# Antibody Fv variants against the RelE toxin

The target is RelE, the toxin of the RelE/RelB toxin-antitoxin system from Pseudomonadota: MLTTITELPEYIKRADSLLTDFERRAVIDYLAEHPLAGDVMEGTGGIRKLRWGRGSKGKSGGVRVIYYYHDQRIPLYLLTMFGKGERANLSKADRNALSRLVSILVRTALEVNHG

The starting Fv, numbered sequentially along each chain: VH: QVQLVQSGAEVKKPGASVKVSCKGSGYKIKWYAIHWVRQAPGQRLEWIGEIFALYGFTKYNQKFKGRVTLTVDISASTAYMELSSLRSEDTAVYYCARDSDFGSDRYDLEIWGQGTLVTVSS VL: DVVMTQSPLSLPVTPGEPASISCRSSQSLEDDDGNSLLNWYLQKPGQSPQLLIYGASNRESGVPDRFSGSGSGTDFTLKISRVEAEDVGVYYCMQDGEDSATFGQGTKVEIK

Modelled complex:
């Protein structure tokens, strides 16, 4: 069973700069099949970090995909992405901001489904 | 269950080529890297190279400088290693091994093939 | 290329006694997330290698708890708290790094 994937604006911007079109599709296809693959980031209410890019540029040259998956009722949200050499962990403020964004997205998506 | 089954033993003359197959079952090969490792009689394990099936990217041990080619047929779930210009020193057991998938935090060779003996003799 | 150096290369042991194997790399094996990209394999006589320890210290499923791994950076150790007859074979450390992978020379553990 495959999960619907939605790319948010910051993710699109980062992916355009860090990945080829082929690699962008591969991330989506992988997460559609493995929505729980990324590790839950502490203090975020379920935001996940997926290490991606093994075998493409070099094993340490991949990206970190930041995403949220609730369940099949709403899309998996691709939130942002970090490249090699960027900070691997979000600050507490960043994690709180992302948690608030996710809450809005989930509430909005559930209201549309009931509407 | 996940398995890697390799092609049978081969005897070759110097200067020939050999192509060893590694057929996987129980997983989707496109999400994984396949490594090739050899072991000459009485010697240490020696890494030959790696292919990441989805991208087709390869990394090779420089010792084999253009003599080795790794490929994958995703629809057949089979990886191949071709070694050309064979020498007697290439006599070894050749293993394939599957690395963790593209999205894993692990980087290890959990699943190994049974090995393929390649003998190079005059 | 990363050079991996094991010691000892030969380790005769009496059953029930501990064994310790050292692995040193020519450069740090820590990735960007702080994980150690160092694995330990056992090759029993006549068999394919099998994974024992991944990420320097994590036991693979089914591996007895008498095996433990430790270390970081460039220095790593595999310990067997009490060697059993079935532990005979060649132990390899392996780095799986950015450009290549490299095995150590192997440590042959045998019953004396």
């Amino acid at each position: 069973m495959l999960t619907t994937i939605t790319e948010l604006p910051e993710y699109i911007k980062r992916a355009d700069s860090l990945l080829t079109d082929f690699e962008r599709r591969a991330v989506i296809d992988y997460l559609a099949e493995h929505p729980l693959a990324g590790d839950v980031m502490e203090g975020t209410g379920g935001i996940r970090k997926l290490r991606w890019g093994r075998g493409s540029k070099g094993k340490s040259g991949g990206v970190r995909v930041i995403y949220y998956y609730h369940d099949q009722r709403i899309p998996l949200y691709l939130l942002t992405m970090f490249g090699k050499g960027e900070r691997a962990n979000l600050s507490k403020a960043d994690r709180n901001a992302l948690s608030r964004l996710v809450s809005i997205l989930v509430r909005t998506a559930l209201e549309v489904n009931h509407g | 269950q996940v398995q890697l089954v390799q092609s049978g033993a081969e005897v070759k003359k110097p200067g020939a080529s050999v192509k060893v197959s590694c057929k996987g079952s129980g997983y989707k090969i496109k999400w994984y890297a396949i490594h090739w490792v050899r072991q000459a009689p009485g010697q240490r394990l020696e890494w030959i190279g790696e292919i990441f099936a989805l991208y087709g990217f390869t990394k090779y041990n420089q010792k084999f400088k253009g003599r080795v080619t790794l490929t994958v047929d995703i629809s057949a779930s089979t990886a191949y290693m071709e070694l050309s210009s064979l020498r007697s020193e290439d006599t070894a057991v050749y293993y394939c091994a599957r690395d963790s998938d593209f999205g894993s935090d692990r980087y290890d060779l959990e699943i190994w093939g049974q090995g393929t003996l390649v003998t190079v003799s005059s | 290329d990363v050079v991996m150096t094991q010691s000892p290369l030969s380790l005769p042991v009496t059953p029930g006694e501990p064994a310790s194997i050292s692995c040193r790399s020519s450069q740090s094996l820590e990735d960007d997330d702080g994980n150690s990209l160092l694995n330990w394999y056992l090759q029993k006589p006549g068999q394919s290698p099998q994974l024992l320890i991944y990420g320097a210290s994590n036991r693979e499923s089914g591996v007895p708890d008498r095996f433990s791994g430790s270390g970081s950076g460039t220095d790593f150790t595999l310990k067997i708290s009490r060697v059993e007859a079935e532990d005979v074979g060649v132990y390899y450390c392996m780095q799986d790094g950015e450009d290549s992978a490299t095995f150590g020379q192997g440590t042959k553990v045998e019953i004396k």

All structures and outcomes here are computed predictions; none comes from an experiment.

## Heavy-chain p.Tyr55Ile

What happens when isoleucine replaces this CDR-H2 tyrosine? Predicted binding is weaker, so the starting design remains the template, the best design so far. Tyr55 lies against target Phe22 and Glu23 and hydrogen-bonds to Trp52. The variant cannot be placed reliably, but isoleucine has neither ring nor hydroxyl, which probably explains the loss.

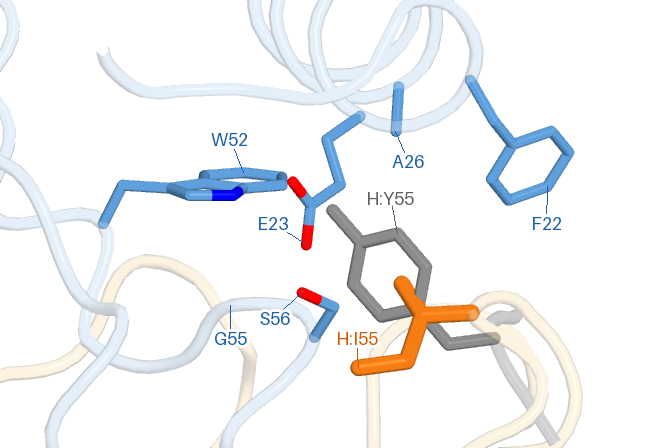
Heavy-chain p.Tyr55Ile, with the old side chain gray, the new one orange, and target residues including Phe22, Glu23 and Trp52 blue. Here and below, any dashes link polar atoms that lie close in one sampled model; the text counts only contacts that most of the models share.

## Light-chain p.Asp33Tyr

How does tyrosine compare with aspartate in CDR-L1? The mutation is predicted to diminish binding and is dropped. Asp33 forms salt bridges with target Lys49, Arg51 and Arg64, whereas the variant has no dependable pose. A bulky ring may fit poorly among these basic side chains.

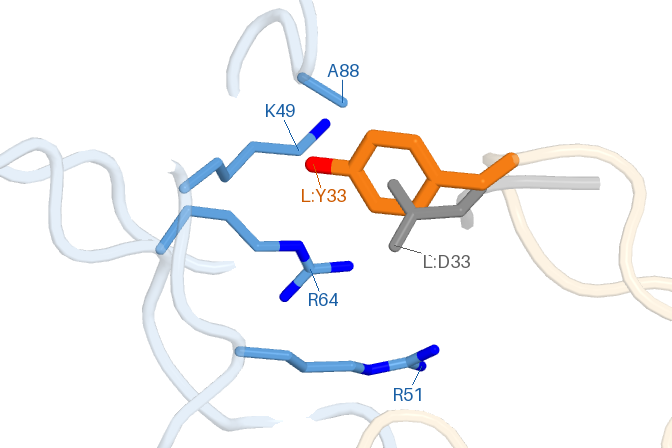
Light-chain p.Asp33Tyr, laid onto the template's pose near target Lys49, Arg51 and Arg64.

## Heavy-chain p.Gly103Val

What does giving this CDR-H3 glycine a side chain do? It is predicted to boost binding, and the variant becomes the template. Gly103 only grazes the target, while Val103 packs against target Tyr30, Leu50 and Trp52, plausibly burying a hydrophobic patch.

The pose also shifts. Among other changes, heavy-chain Asp105 gains a salt bridge to target Arg51, heavy-chain Tyr55 gains a hydrogen bond to the backbone of target Arg54, and heavy-chain Asp101 loses its bond to target Tyr30.

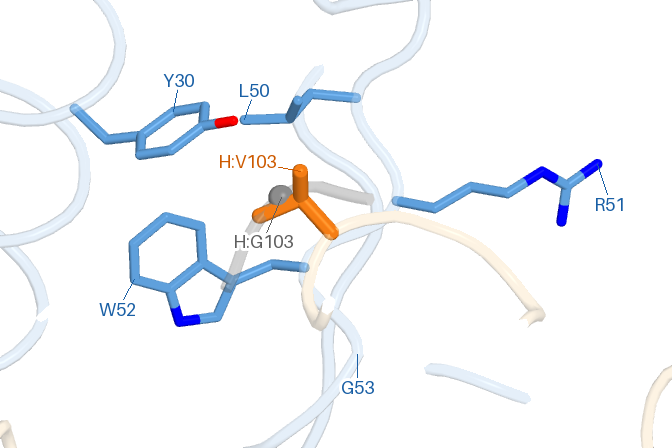
Heavy-chain p.Gly103Val beside target Tyr30, Leu50 and Trp52.

## Heavy-chain p.Leu54Ala

What follows from trimming this CDR-H2 leucine? The variant is expected to be a weaker binder, so leucine stays. Leu54 rests on target Phe22 and Ala26, but alanine makes no lasting contact and seems too short to reach that helix. Neighbouring heavy-chain Tyr55 also loses its bond to the target's Arg54 backbone.

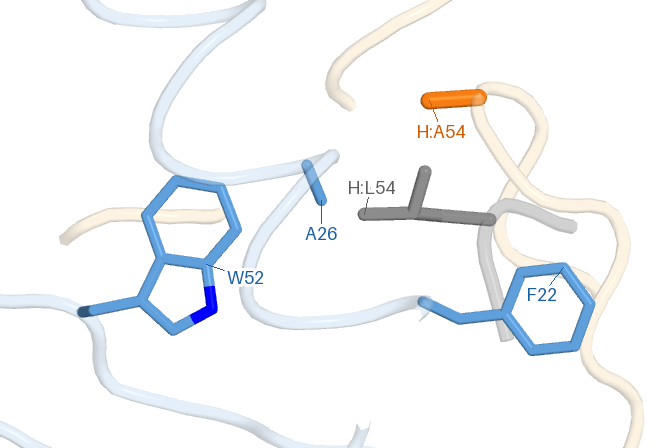
Heavy-chain p.Leu54Ala with target Phe22, Ala26 and Trp52.

## Heavy-chain p.Val103Tyr + light-chain p.Gly97Glu

How do a ring in CDR-H3 and an acid in CDR-L3 fare together? They are predicted to destabilize the complex greatly, and neither is kept. In the template, Val103 covers the hydrophobic patch and the backbone of Gly97 hydrogen-bonds to target Lys59. The variant's placement is uncertain; either larger side chain might crowd the interface.

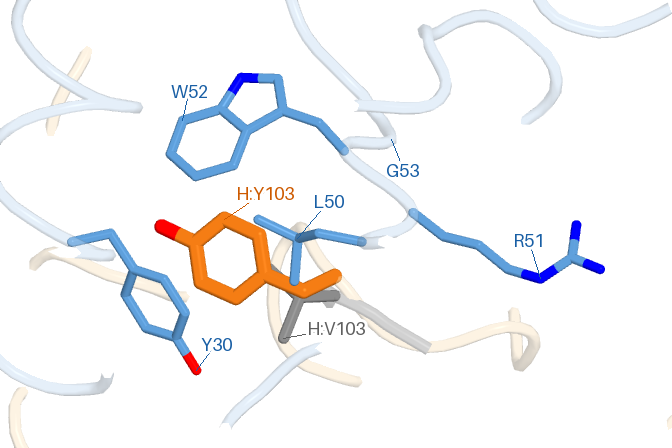
Heavy-chain p.Val103Tyr near target Tyr30, Leu50 and Trp52.

## Heavy-chain p.Tyr55Asn + p.Phe102Tyr

What if both of these aromatic positions become more polar? Predicted binding is weaker, and the template stands. Tyr55 spans target Phe22, Glu23 and the Arg54–Ser56 loop, while Phe102 leans on target Trp52 and Arg54 and pairs its backbone with that of Gly53. No trustworthy pose emerges. Losing the Tyr55 ring is a reasonable suspect, given the isoleucine result, but the two effects cannot be separated.

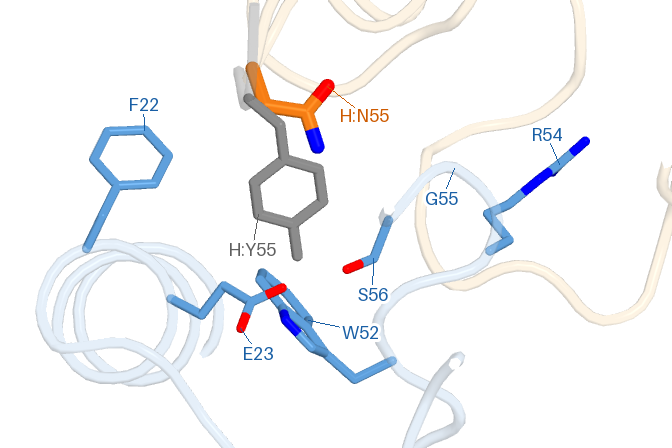
Heavy-chain p.Tyr55Asn with target Phe22, Glu23, Trp52 and Arg54.

## Light-chain p.Asp96Tyr

What comes of exchanging this CDR-L3 acid for tyrosine? Predicted binding is essentially unchanged, and the template keeps aspartate. Asp96 holds target Lys59 through a salt bridge and a backbone hydrogen bond. Tyrosine retains the backbone bond, packs against Lys59 and hydrogen-bonds to target Arg54, which may offset the lost charge pair.

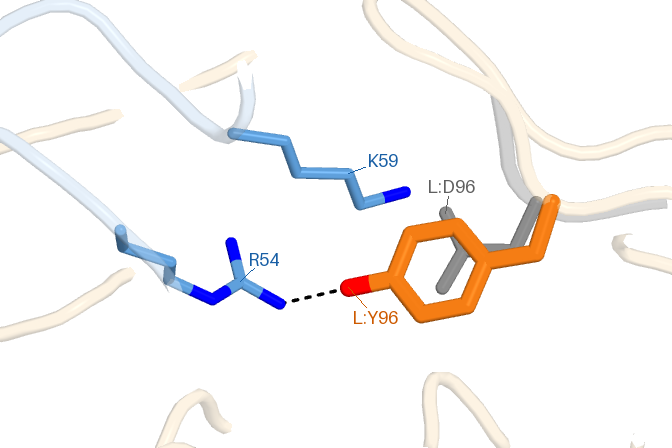
Light-chain p.Asp96Tyr beside target Arg54 and Lys59.

## Light-chain p.Asp33Thr

How does threonine do at position 33? It is predicted to stabilize the complex and enters the template. In the shifted pose, Asp33 forms a salt bridge with target Arg64 and touches Lys84. Threonine keeps only the Lys84 contact, and heavy-chain Phe102 loses its packing against target Arg54.

These contacts do not explain the gain. Still, the charge is evidently dispensable in this template, which supports size as the trouble with tyrosine.

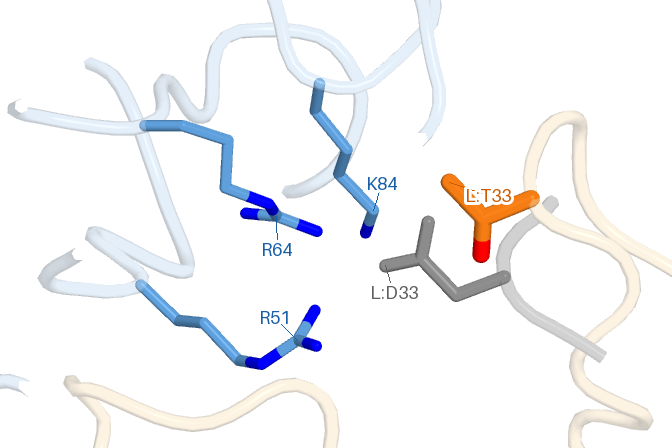
Light-chain p.Asp33Thr with target Arg51, Arg64 and Lys84.

## Heavy-chain p.Asp101Trp

What does tryptophan do at this CDR-H3 position? It is predicted to diminish binding sharply and is discarded. Asp101 only brushes target Tyr30, yet the variant cannot be positioned with confidence. A lightly engaged residue need not have spare room: the indole may clash or reshape the loop.

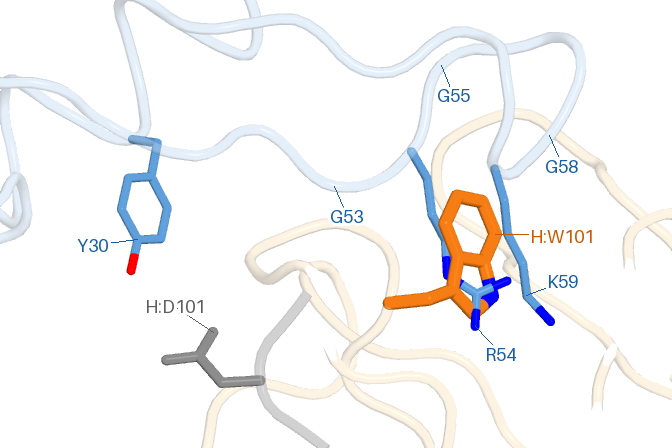
Heavy-chain p.Asp101Trp, overlaid on the template's pose near target Tyr30, Gly53 and Arg54.

## Heavy-chain p.Ser104Ile + light-chain p.Asp32Ile

What about an isoleucine in each chain? This variant is expected to be a much weaker binder, so the template is unchanged. Ser104 makes a backbone-to-backbone hydrogen bond with target Arg51, and Asp32 scarcely reaches target Gly85. The new contacts are unknown, as no pose is reliable. Branched, nonpolar side chains might disturb either loop.

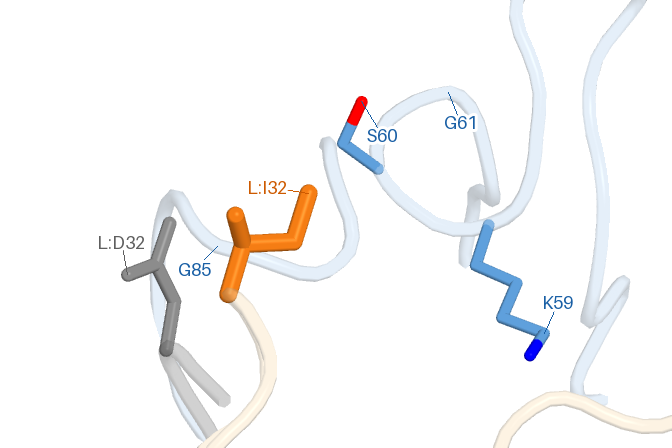
Light-chain p.Asp32Ile, superimposed on the template's pose near target Lys59, Ser60 and Gly85.

## Heavy-chain p.Tyr107His

How does histidine compare with tyrosine in CDR-H3? Predicted binding is far weaker, and tyrosine stays. Tyr107 nestles against target Gly53, Arg54 and Lys59, hydrogen-bonding to the Gly53 backbone and to Lys84. The variant has no well-defined placement; the shorter imidazole probably cannot bridge these target loops.

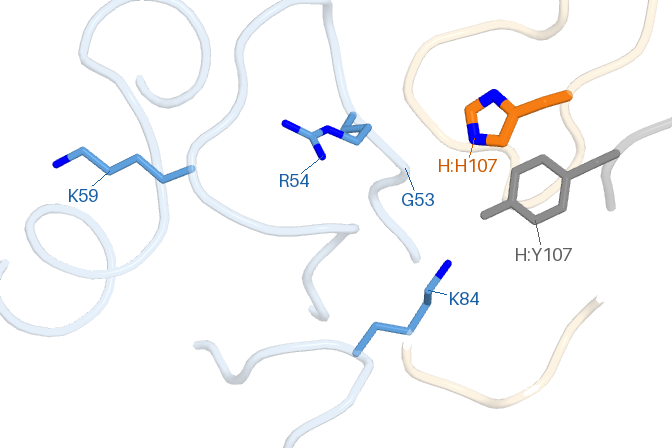
Heavy-chain p.Tyr107His among target Gly53, Arg54, Lys59 and Lys84.

## Heavy-chain p.Phe57Ser + light-chain p.Asp32Ser

What about a serine in each chain? The pair is predicted to boost binding, and both join the template. Phe57 skims target Arg54 and Ser56, and Asp32 skims target Gly85. The serines are just as marginal, with Ser57 near target Ser56 and Ser32 near target Lys84 and Gly85.

Elsewhere, heavy-chain Trp31 gains packing against target Asp29 and a hydrogen bond to Glu33, and heavy-chain Phe102 returns to target Arg54. Losses include the salt bridge from light-chain Asp31 to target Lys84. The benefit may be indirect, and neither mutation can be credited alone.

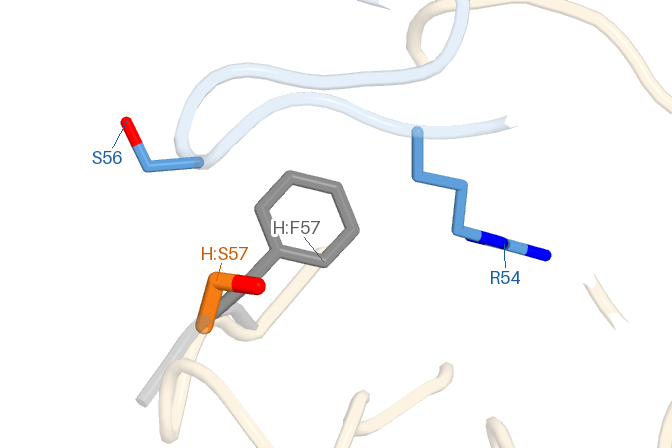
Heavy-chain p.Phe57Ser beside target Arg54 and Ser56.

## Light-chain p.Asp96Gly

What happens when position 96 has no side chain? The mutation is predicted to destabilize the complex severely and is left behind. Both the salt bridge and the backbone bond to target Lys59 vanish, and heavy-chain Tyr55 and Phe102 lose hydrogen bonds to the same target loop, despite some new packing elsewhere. Since tyrosine is tolerated, the likelier cause is glycine's flexibility or lack of bulk, rather than lost charge.

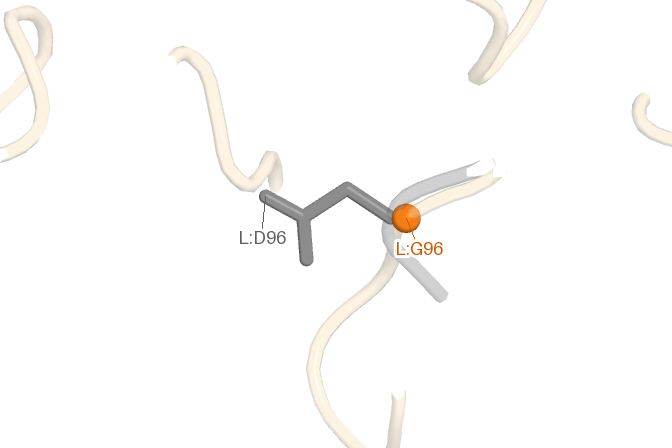
Light-chain p.Asp96Gly, with the template laid onto the variant's pose and no target residue near enough to draw.

## Light-chain p.Gly97Ser

And if the neighbouring glycine becomes serine? Predicted binding stays about level, so the template retains glycine. The backbone bond from Gly97 to target Lys59 gives way to a glancing contact, while heavy-chain Tyr55 gains packing against target Arg54. The changes may cancel, or that bond may contribute little.

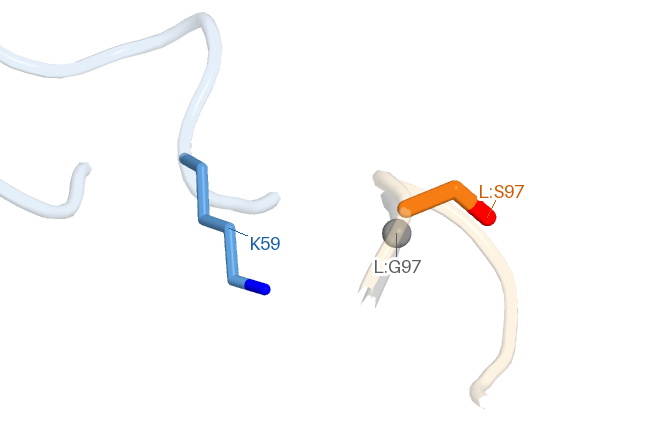
Light-chain p.Gly97Ser next to target Lys59.

## Light-chain p.Ser32Phe

What does phenylalanine bring to position 32? The variant is expected to be a far weaker binder, and serine stays. Where Ser32 hardly meets the target, Phe32 presses against its Lys84. Although some contacts form elsewhere, heavy-chain Tyr107 loses its hydrogen bond to that lysine, and heavy-chain Asp105 its salt bridge to target Arg64. The ring appears to displace more valuable interactions.

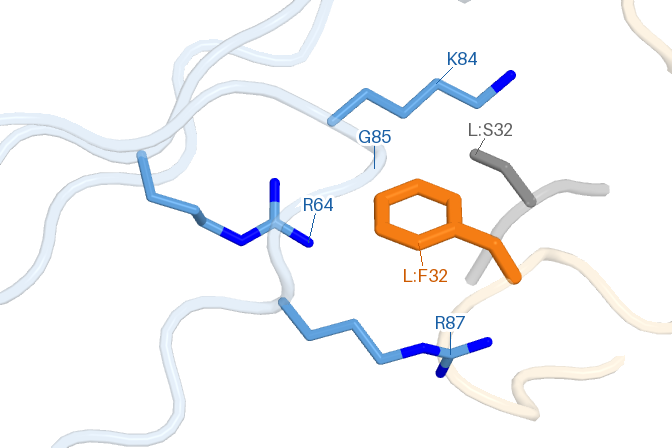
Light-chain p.Ser32Phe with target Arg64, Lys84, Gly85 and Arg87.

## Heavy-chain p.Tyr55Leu

How does leucine fare at position 55? Predicted binding is much weaker, and the template keeps tyrosine. Tyr55 contacts target Phe22, Glu23, Gly55 and Ser56, and hydrogen-bonds to Trp52 and the Arg54 backbone. Like the isoleucine and asparagine variants, this one lacks a credible pose, suggesting that the site needs both a broad ring and a polar tip.

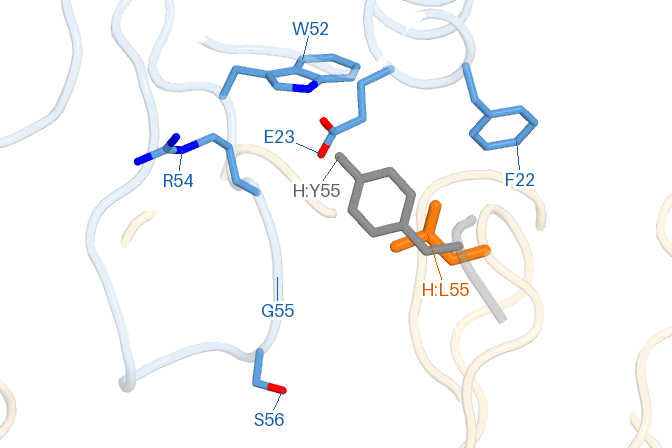
Heavy-chain p.Tyr55Leu near target Phe22, Glu23, Trp52 and Arg54.

## What does RelE want from a binder?

The best design carries heavy-chain p.Phe57Ser + p.Gly103Val and light-chain p.Asp32Ser + p.Asp33Thr. Its predicted binding is far stronger than the starting design's, and its interface is modelled with confidence.

Its sequence: VH: QVQLVQSGAEVKKPGASVKVSCKGSGYKIKWYAIHWVRQAPGQRLEWIGEIFALYGSTKYNQKFKGRVTLTVDISASTAYMELSSLRSEDTAVYYCARDSDFVSDRYDLEIWGQGTLVTVSS VL: DVVMTQSPLSLPVTPGEPASISCRSSQSLEDSTGNSLLNWYLQKPGQSPQLLIYGASNRESGVPDRFSGSGSGTDFTLKISRVEAEDVGVYYCMQDGEDSATFGQGTKVEIK

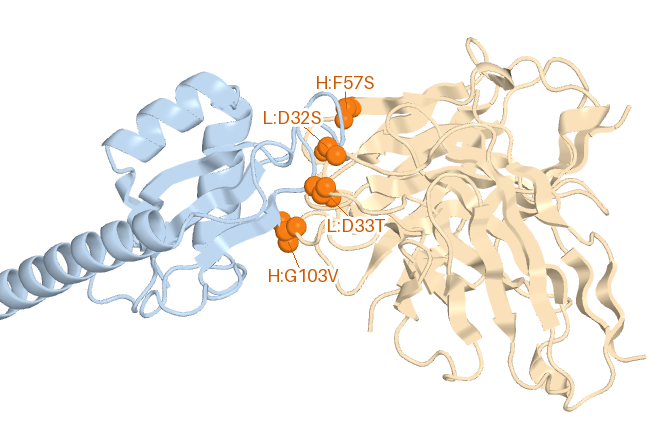
The final complex, with RelE pale blue, the Fv pale orange, and side chains that differ from the start as orange spheres.

The predictions favor medium-sized hydrophobic side chains around target Trp52: heavy-chain Val103 toward target Tyr30 and Leu50, and heavy-chain Leu54 toward target Phe22 and Ala26. They also favor tyrosines at heavy-chain positions 55 and 107, which combine packing with hydrogen bonds along the target's Gly53–Lys59 loop.

In the final model, acids meet the target's basic residues. Heavy-chain Glu50 and Asp99 pair with target Arg54, heavy-chain Asp105 with target Arg51 and Arg64, and light-chain Asp96 with target Lys59. Of these, only Asp96 is varied, and tyrosine serves about equally there. Heavy-chain Lys28, Trp31 and Phe102 and light-chain Glu98 add contacts whose individual worth is untested.

Small polar residues are favored at light-chain positions 32 and 33. The predictions argue against aromatic bulk there, tryptophan at heavy-chain 101, alanine at heavy-chain 54, glycine at light-chain 96, and smaller replacements for either key tyrosine.